# A nanobody against CutA, edit by edit

The target is the divalent-cation tolerance protein CutA from Rhodocyclales.

Target sequence: MTTQLVLTTAPDTELADRLAHELIANGLAACVKQFAPCQSTYRWQGQIERTTEIPLVIVTDDTRYPELEAWLKAAHPYDLPEILAIPCTGGHPGYLAWASNCTRAPT

Starting nanobody, numbered sequentially along the chain: EVQLVESGGGLVQPGGSLRLSCVGSGRTLSKLATGWYRQAPGQEPEFLARIYIDGSTYYADSVKGRFTISRDLAKSTVYLQMDYLKPEDTAVYYCNAILTDTPGAAWGQGTQVTVSS

Predicted structure:
């Protein structure tokens, strides 16, 4: 089992709060960090666009990531939401154990 | 490009009612989830209500039972009916729309609501 950081964004604070709450409530994340708003710069239909989004960092277990991804796709308002997983190559052992317990399916 | 304009704010006595309007242009509201926020001076913005693409609604506990969100897709307009207004409801009210095919949300410029005797 490997702890993963999953990056996504939300269009406003209510969606950020709701996604964070539901990820925790469903046992798909140990923690969700909601950051200050950022500017996203991207190309859309030939034009460079800018918009404000709220970055989220989700702490989860790699064994739960497929279910987390599917849940985010269904719950997220975007047609193509940003969902990027980064494996942790190390960490405080107590924190890693806690994160795994938070995301472990009940037996 | 989406443009949102709020209207219907003003001065009202406690216990009164107001109906705010959010008129959208550039895209149809049928592809947008539209919500209302408010912000009093020196406070963080507070979510009030949202109407989703399928017409379902969600309300913050602080306004549930007093505020009603609705829409008229033919007029490209979302409404916030505010009943039993209290002085604590005094704020600038903003609507936003969540774009599904691009990142972010569009925001209006706000309309002032003042509840005072």
């Amino acid at each position: 089992m490997t702890t993963q950081l999953v990056l996504t964004t939300a269009p406003d604070t209510e969606l950020a709060d709701r996604l964070a709450h539901e990820l925790i409530a469903n046992g798909l994340a140990a923690c969700v960090k909601q950051f200050a708003p950022c500017q996203s710069t991207y190309r859309w239909q030939g034009q460079i666009e800018r918009t404000t989004e709220i970055p989220l960092v989700i702490v989860t277990d790699d064994t739960r990531y497929p279910e987390l991804e599917a849940w985010l796709k269904a719950a997220h308002p975007y047609d193509l939401p940003e969902i990027l997983a980064i494996p942790c190559t190390g960490g405080h052992p107590g924190y890693l154990a806690w994160a795994s317990n938070c995301t472990r399916a009940p037996t | 490009e989406v443009q949102l304009v709020e209207s219907g704010g003003g001065l009202v006595q406690p216990g009164g009612s107001l109906r705010l309007s959010c008129v959208g242009s550039g895209r149809t509201l049928s592809k947008l989830a539209t919500g209302w926020y408010r912000q009093a001076p020196g406070q963080e913005p507070e979510f009030l209500a949202r109407i989703y693409i399928d017409g379902s609604t969600y309300y913050a506990d602080s306004v549930k039972g007093r505020f009603t969100i609705s829409r008229d897709l033919a007029k490209s307009t979302v409404y916030l009916q505010m009943d039993y207004l209290k002085p604590e409801d005094t704020a600038v009210y903003y609507c936003n729309a969540i774009l599904t095919d691009t990142p972010g949300a569009a925001w209006g410029q706000g309309t002032q609501v003042t509840v005072s005797s």

Every structure and outcome here is computed, and none rests on a binding measurement.

## The CDR2 and CDR3 loops

What happens with tyrosine in place of Arg50, in the binder's CDR2? Predicted affinity decreases sharply relative to the starting design. Arg50 forms salt bridges with the target's Asp12 and Glu14 and rests against its Leu15, whereas the variant has no reliable placement on the target. Tyrosine carries no positive charge to pair with these acids, which probably contributes to the loss.

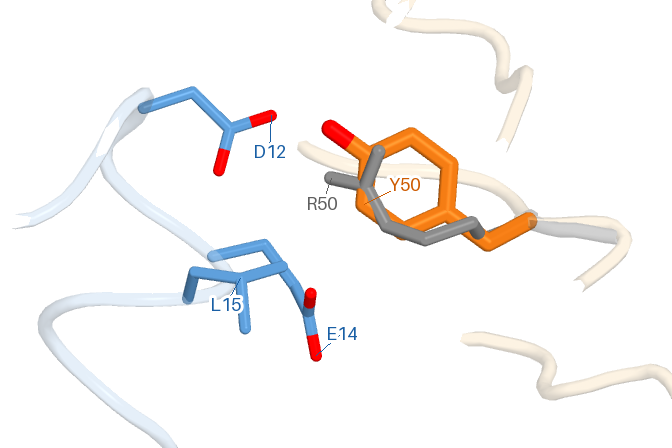
Tyrosine in place of Arg50, overlaid on the earlier pose near Asp12, Glu14 and Leu15, with the old side chain gray, the new one orange and target residues blue. Here and below, any dashes link polar atoms that lie close in one sampled model; some don't hold up in repeat predictions, and the text doesn't count them.

How does the binder fare with leucine in place of Thr100, in CDR3? It ranks far lower. The backbone of Thr100 hydrogen-bonds to the backbone of the target's Asp79, and with leucine the complex cannot be modelled with confidence. Leucine has the same backbone groups, so the contact alone does not explain the result.

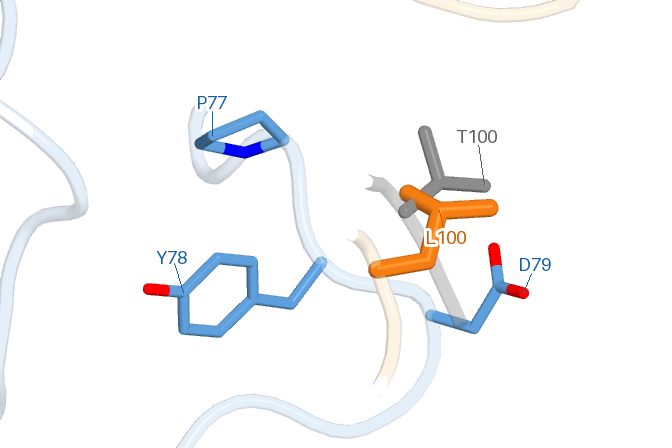
Leucine in place of Thr100, overlaid on the earlier pose beside the target's Pro77, Tyr78 and Asp79.

Does threonine in place of Ile53, in CDR2, make a difference? The ranking is essentially unchanged. Neither side chain makes a consistent contact with the target, so a more polar residue here presumably has little to gain or lose. The binder's Arg50 and Ile98 stop packing against the target's Leu15, at no evident cost. The starting design remains the current lead.

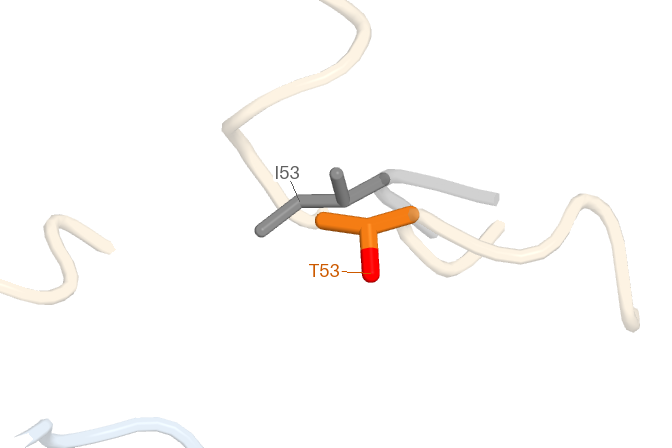
Threonine in place of Ile53, with no target residue near enough to be drawn.

What about lysine in place of Arg50? This variant scores far below the current lead. Its position on the target is uncertain, so the salt bridges to Asp12 and Glu14 can no longer be counted on. Since lysine is also positive, charge alone seems insufficient. Arginine reaches farther, and its flat guanidinium group can donate hydrogen bonds in several directions, which may be what neighboring acids require.

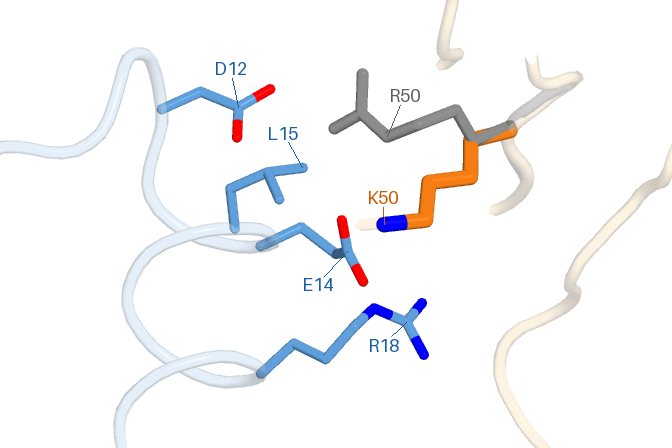
Lysine in place of Arg50, overlaid on the earlier pose with the target's Asp12, Glu14, Leu15 and Arg18.

And arginine in place of Thr100? The edit is expected to reduce affinity greatly. A positive side chain near the target's Asp79 might look attractive, but the backbone pairing gives way to a complex with no dependable arrangement. Leucine and arginine are both longer than threonine and lack its branch next to the backbone, so size or loop shape may be what counts.

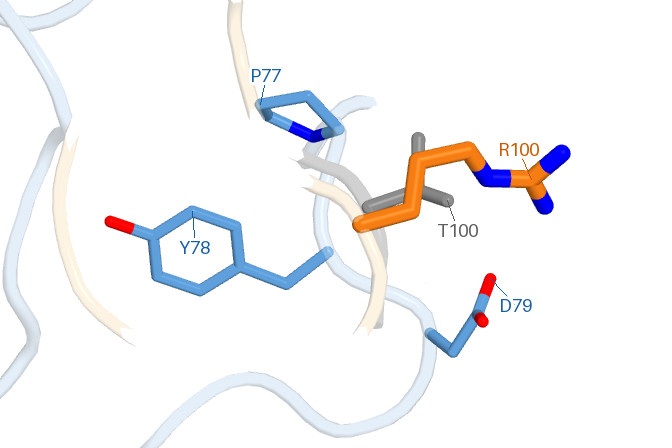
Arginine in place of Thr100, overlaid on the earlier pose near the target's Pro77, Tyr78 and Asp79.

## Around the target's Leu15 and Pro77

What follows from tryptophan in place of Tyr52, in CDR2? Predicted affinity increases, and this variant becomes the current lead. Tyr52 hydrogen-bonds to the target's Arg18, while Trp52 packs against Leu15 on the same helix. Covering a nonpolar side chain with the broad indole ring may be worth more than the polar contact it replaces. The binder's Thr100 also gains a further hydrogen bond to Asp79, so the benefit may not be purely local.

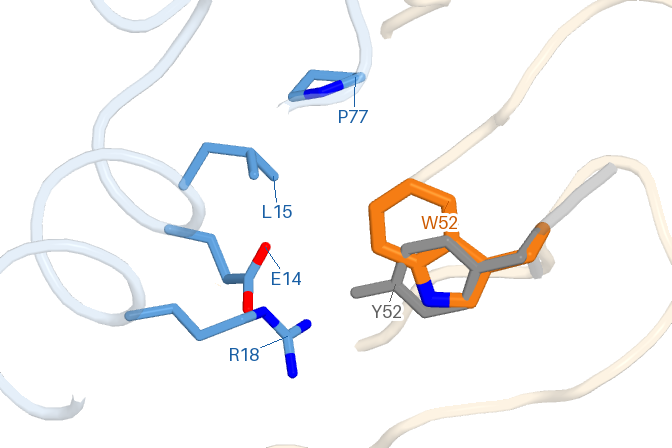
Tryptophan in place of Tyr52, among the target's Glu14, Leu15, Arg18 and Pro77.

With Trp52 carried forward, how does leucine in place of Ile98, in CDR3, compare? It ranks higher and takes over as the current lead. Isoleucine packs against the target's Pro11, Leu15 and Pro77, while leucine keeps to the prolines. Elsewhere, a close approach between the like charges of the binder's Arg50 and the target's Arg18 disappears, as does the extra hydrogen bond from Thr100. Leucine branches farther from the backbone and may fit the prolines more comfortably, and reduced repulsion could help too.

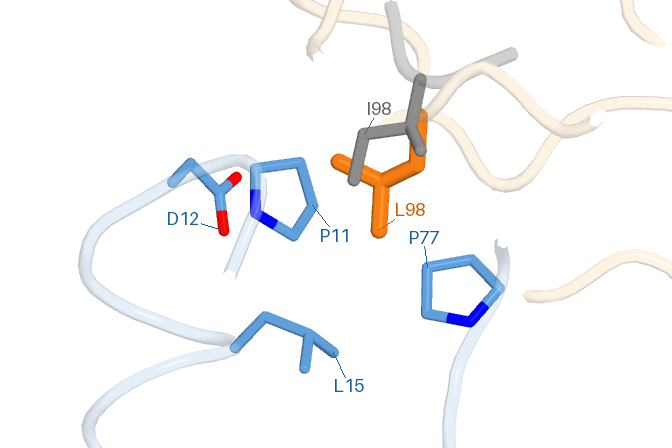
Leucine in place of Ile98, with the target's Pro11, Asp12, Leu15 and Pro77.

Where does tyrosine in place of Leu98 leave the design? Far below the current lead. Leucine sits against the target's Pro11 and Pro77, but tyrosine yields no trustworthy model of the complex. A long, rigid ring with a polar tip may be too much for a space that suits a medium aliphatic side chain.

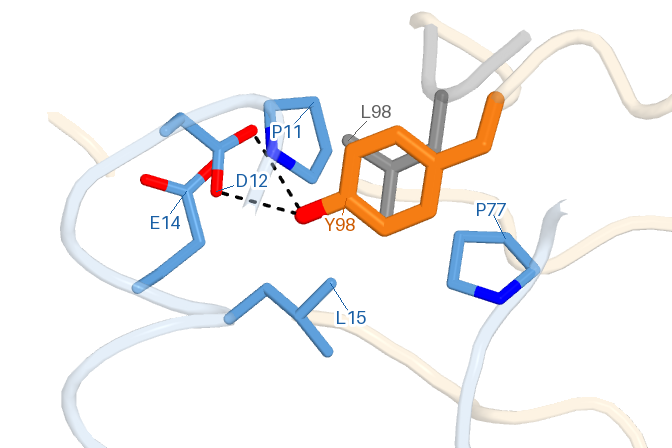
Tyrosine in place of Leu98, near the target's Pro11, Asp12, Glu14, Leu15 and Pro77.

What if the edit is alanine in place of Leu98? Predicted affinity again decreases steeply, and the binder's placement is uncertain. A methyl group probably cannot reach across the target's Pro11 and Pro77 as leucine does. Taken with the tyrosine result, this suggests that the position needs enough nonpolar bulk to fill the space without crowding it. Leu98 stays.

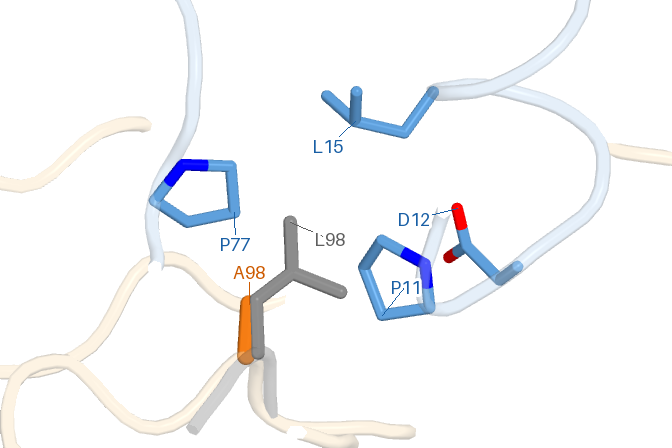
Alanine in place of Leu98, overlaid on the earlier pose by the target's Pro11, Asp12, Leu15 and Pro77.

## Along CDR3

How much does asparagine in place of Asp101 change things? The variant ranks far lower. Asp101 only grazes the target's Trp44 and Asp79, yet its neutral counterpart leaves the binder without a well-defined position. Such faint contacts do not account for the drop. The carboxylate may help organize the binder's own loop, though that is conjecture.

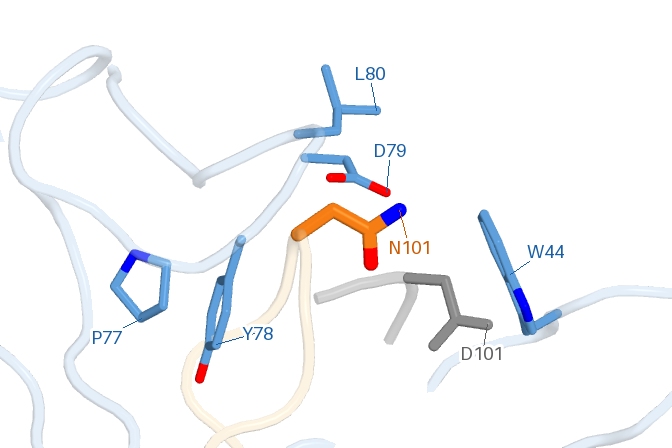
Asparagine in place of Asp101, overlaid on the earlier pose with the target's Trp44, Pro77, Tyr78, Asp79 and Leu80.

What does tyrosine in place of Asp101 do? It is expected to reduce affinity by a wide margin. A large ring could in principle build on aspartate's light touch against the target's Trp44 and Asp79, but no convincing complex emerges. Tyrosine and asparagine differ greatly in size and both remove the negative charge, which hints that the charge matters.

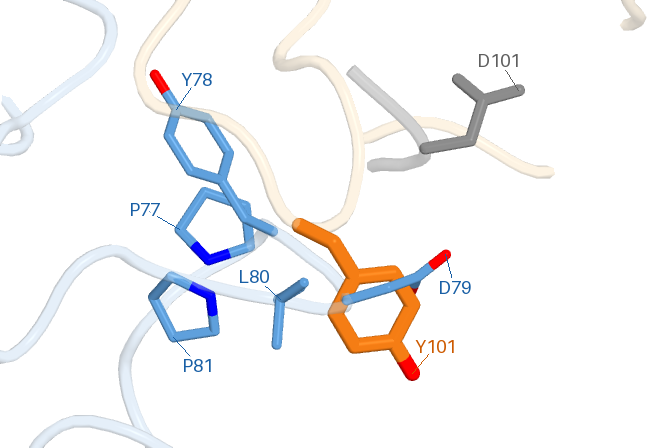
Tyrosine in place of Asp101, overlaid on the earlier pose along the target's Pro77 to Pro81.

What is the effect of serine in place of Asn96, at the base of CDR3? The design scores well below the current lead. Asn96 hydrogen-bonds to the target's Asp12, while the shorter serine scarcely reaches it. The binder's Arg50 also comes close to the target's Arg18 again, bringing like charges together. Polarity alone appears inadequate here, since a donor must also span the distance to its partner.

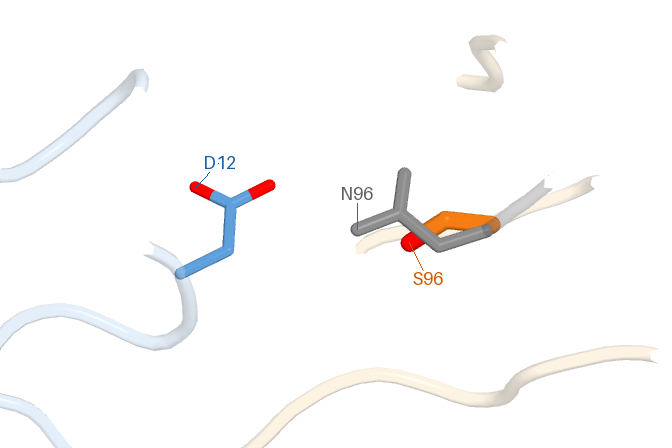
Serine in place of Asn96, next to the target's Asp12.

## The loops facing the target's helix and strands

How does tryptophan in place of Arg50 turn out? Predicted affinity decreases heavily. The current lead has salt bridges from this position to the target's Asp12 and Glu14, and the variant cannot be placed with any assurance. Tryptophan offers surface and a hydrogen-bond donor but no charge. With tyrosine and lysine also ranking far lower, the likely requirement is arginine's combination of charge, reach and shape.

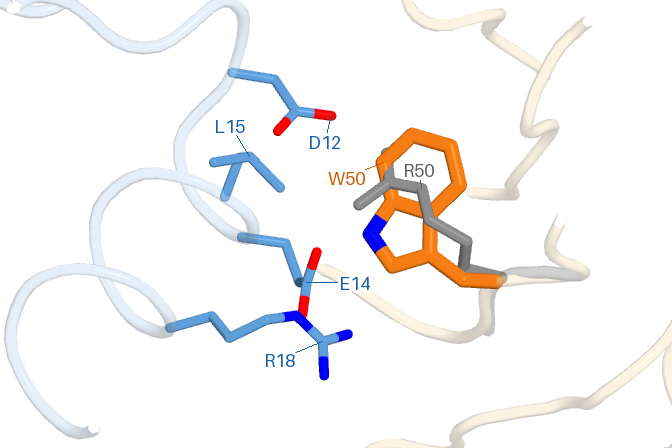
Tryptophan in place of Arg50, overlaid on the earlier pose facing the target's Asp12, Glu14, Leu15 and Arg18.

What comes of asparagine in place of Thr100? It ranks much lower than the current lead, and the binder is modelled in a different pose. Instead of pairing with the backbone of the target's Asp79, Asn100 hydrogen-bonds to the side chain and backbone of Asn26, packs against Asn26 and Leu28, and uses its own backbone to bond to Arg64. New contacts evidently need not mean a better design. Asparagine is fairly small and polar, so the results at this position point toward threonine's particular shape, which may support the extended backbone that meets Asp79.

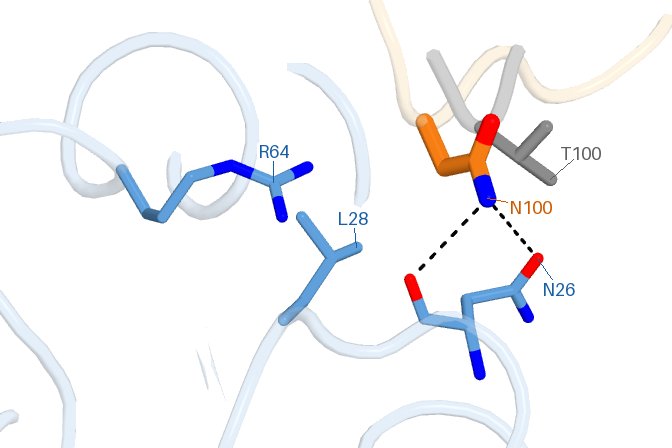
Asparagine in place of Thr100, with the old binder overlaid on the new pose near the target's Asn26, Leu28 and Arg64.

What happens with phenylalanine in place of Tyr58, in CDR2? The edit is expected to reduce affinity markedly. Tyr58 lies against the target's Glu14 and Arg18, and removing only its hydroxyl leaves the complex poorly defined. Phenylalanine could offer similar packing, so the contacts give no clear explanation. A polar tip may simply be better suited to these charged surroundings.

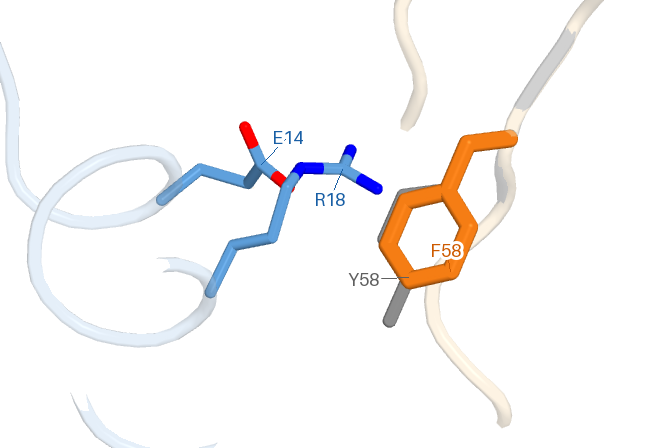
Phenylalanine in place of Tyr58, overlaid on the earlier pose against the target's Glu14 and Arg18.

How does arginine in place of Thr102, in CDR3, compare? It scores above the current lead and replaces it. Thr102 packs against the target's Trp44, and arginine keeps that contact while adding a salt bridge to Glu49. The binder's neighboring Asp101 also gains a backbone hydrogen bond to Trp44. Arginine plausibly suits these strands because its long side chain can lie against the aromatic ring and still deliver a charge to the acid.

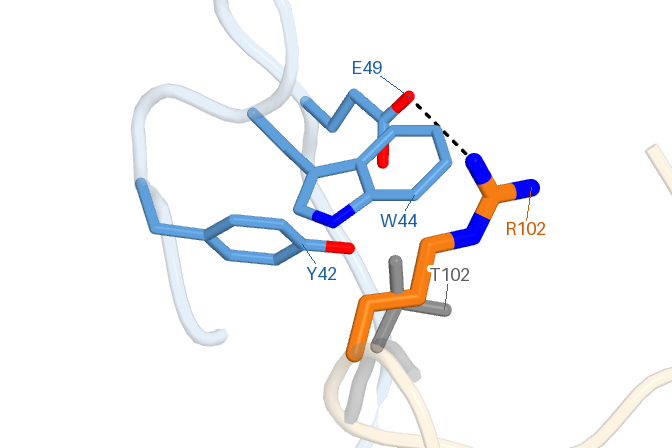
Arginine in place of Thr102, with the target's Tyr42, Trp44 and Glu49.

Now that Arg102 is present, what does tyrosine in place of Asp101 do? The variant ranks far lower, and the current lead is kept. Here Asp101 both packs against the target's Trp44 and hydrogen-bonds to it through its backbone, while Tyr101 retains only the packing. Every replacement tried at this position lowers the ranking, consistent with aspartate helping to hold the loop in a useful shape.

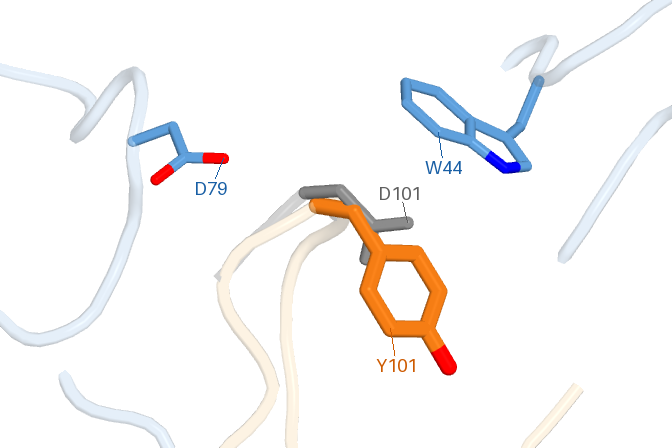
Tyrosine in place of Asp101, near the target's Trp44 and Asp79.

## The complex as a whole

The best design overall combines tryptophan in place of Tyr52, leucine in place of Ile98 and arginine in place of Thr102. It ranks far higher than the starting design, and its interface is predicted with confidence.

Its sequence: EVQLVESGGGLVQPGGSLRLSCVGSGRTLSKLATGWYRQAPGQEPEFLARIWIDGSTYYADSVKGRFTISRDLAKSTVYLQMDYLKPEDTAVYYCNALLTDRPGAAWGQGTQVTVSS

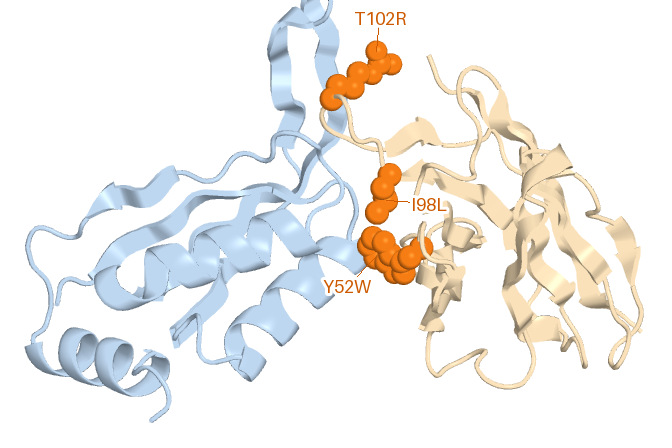
The whole final complex, with the target pale blue, the binder pale orange and the side chains that differ from the start as orange spheres.

At the target's acidic Asp12 and Glu14, the predictions favor arginine at binder position 50 and asparagine at 96, long enough to hydrogen-bond to Asp12. The framework supports them, although its residues were never varied: Tyr37 hydrogen-bonds to Asp12, Thr13 and the backbone of Glu14, and Phe47 packs against Glu14. Along the target's helix, the preference is for tyrosine at 58 and tryptophan at 52, which in the final model rests against Arg18. The target's Pro11 and Pro77 call for a medium aliphatic side chain at 98, with leucine ranking highest.

Farther along CDR3, the predictions favor threonine at 100, pairing with the backbone of the target's Asp79, aspartate at 101 against Trp44, and arginine at 102 reaching both Trp44 and Glu49. The binder's Pro103 and Gly104, also unvaried, complete the interface, the former packing against Tyr42, Glu53 and Tyr78 and the latter bonding to Tyr78 through its backbone.

The predictions argue against aromatic residues or lysine at binder position 50, a much larger or smaller side chain at 98, and replacing Thr100 or Asp101. Even modest edits, such as serine at 96 or phenylalanine at 58, are expected to cost much affinity. Only position 53, which makes no consistent contact with the target, appears indifferent to the edit tried there.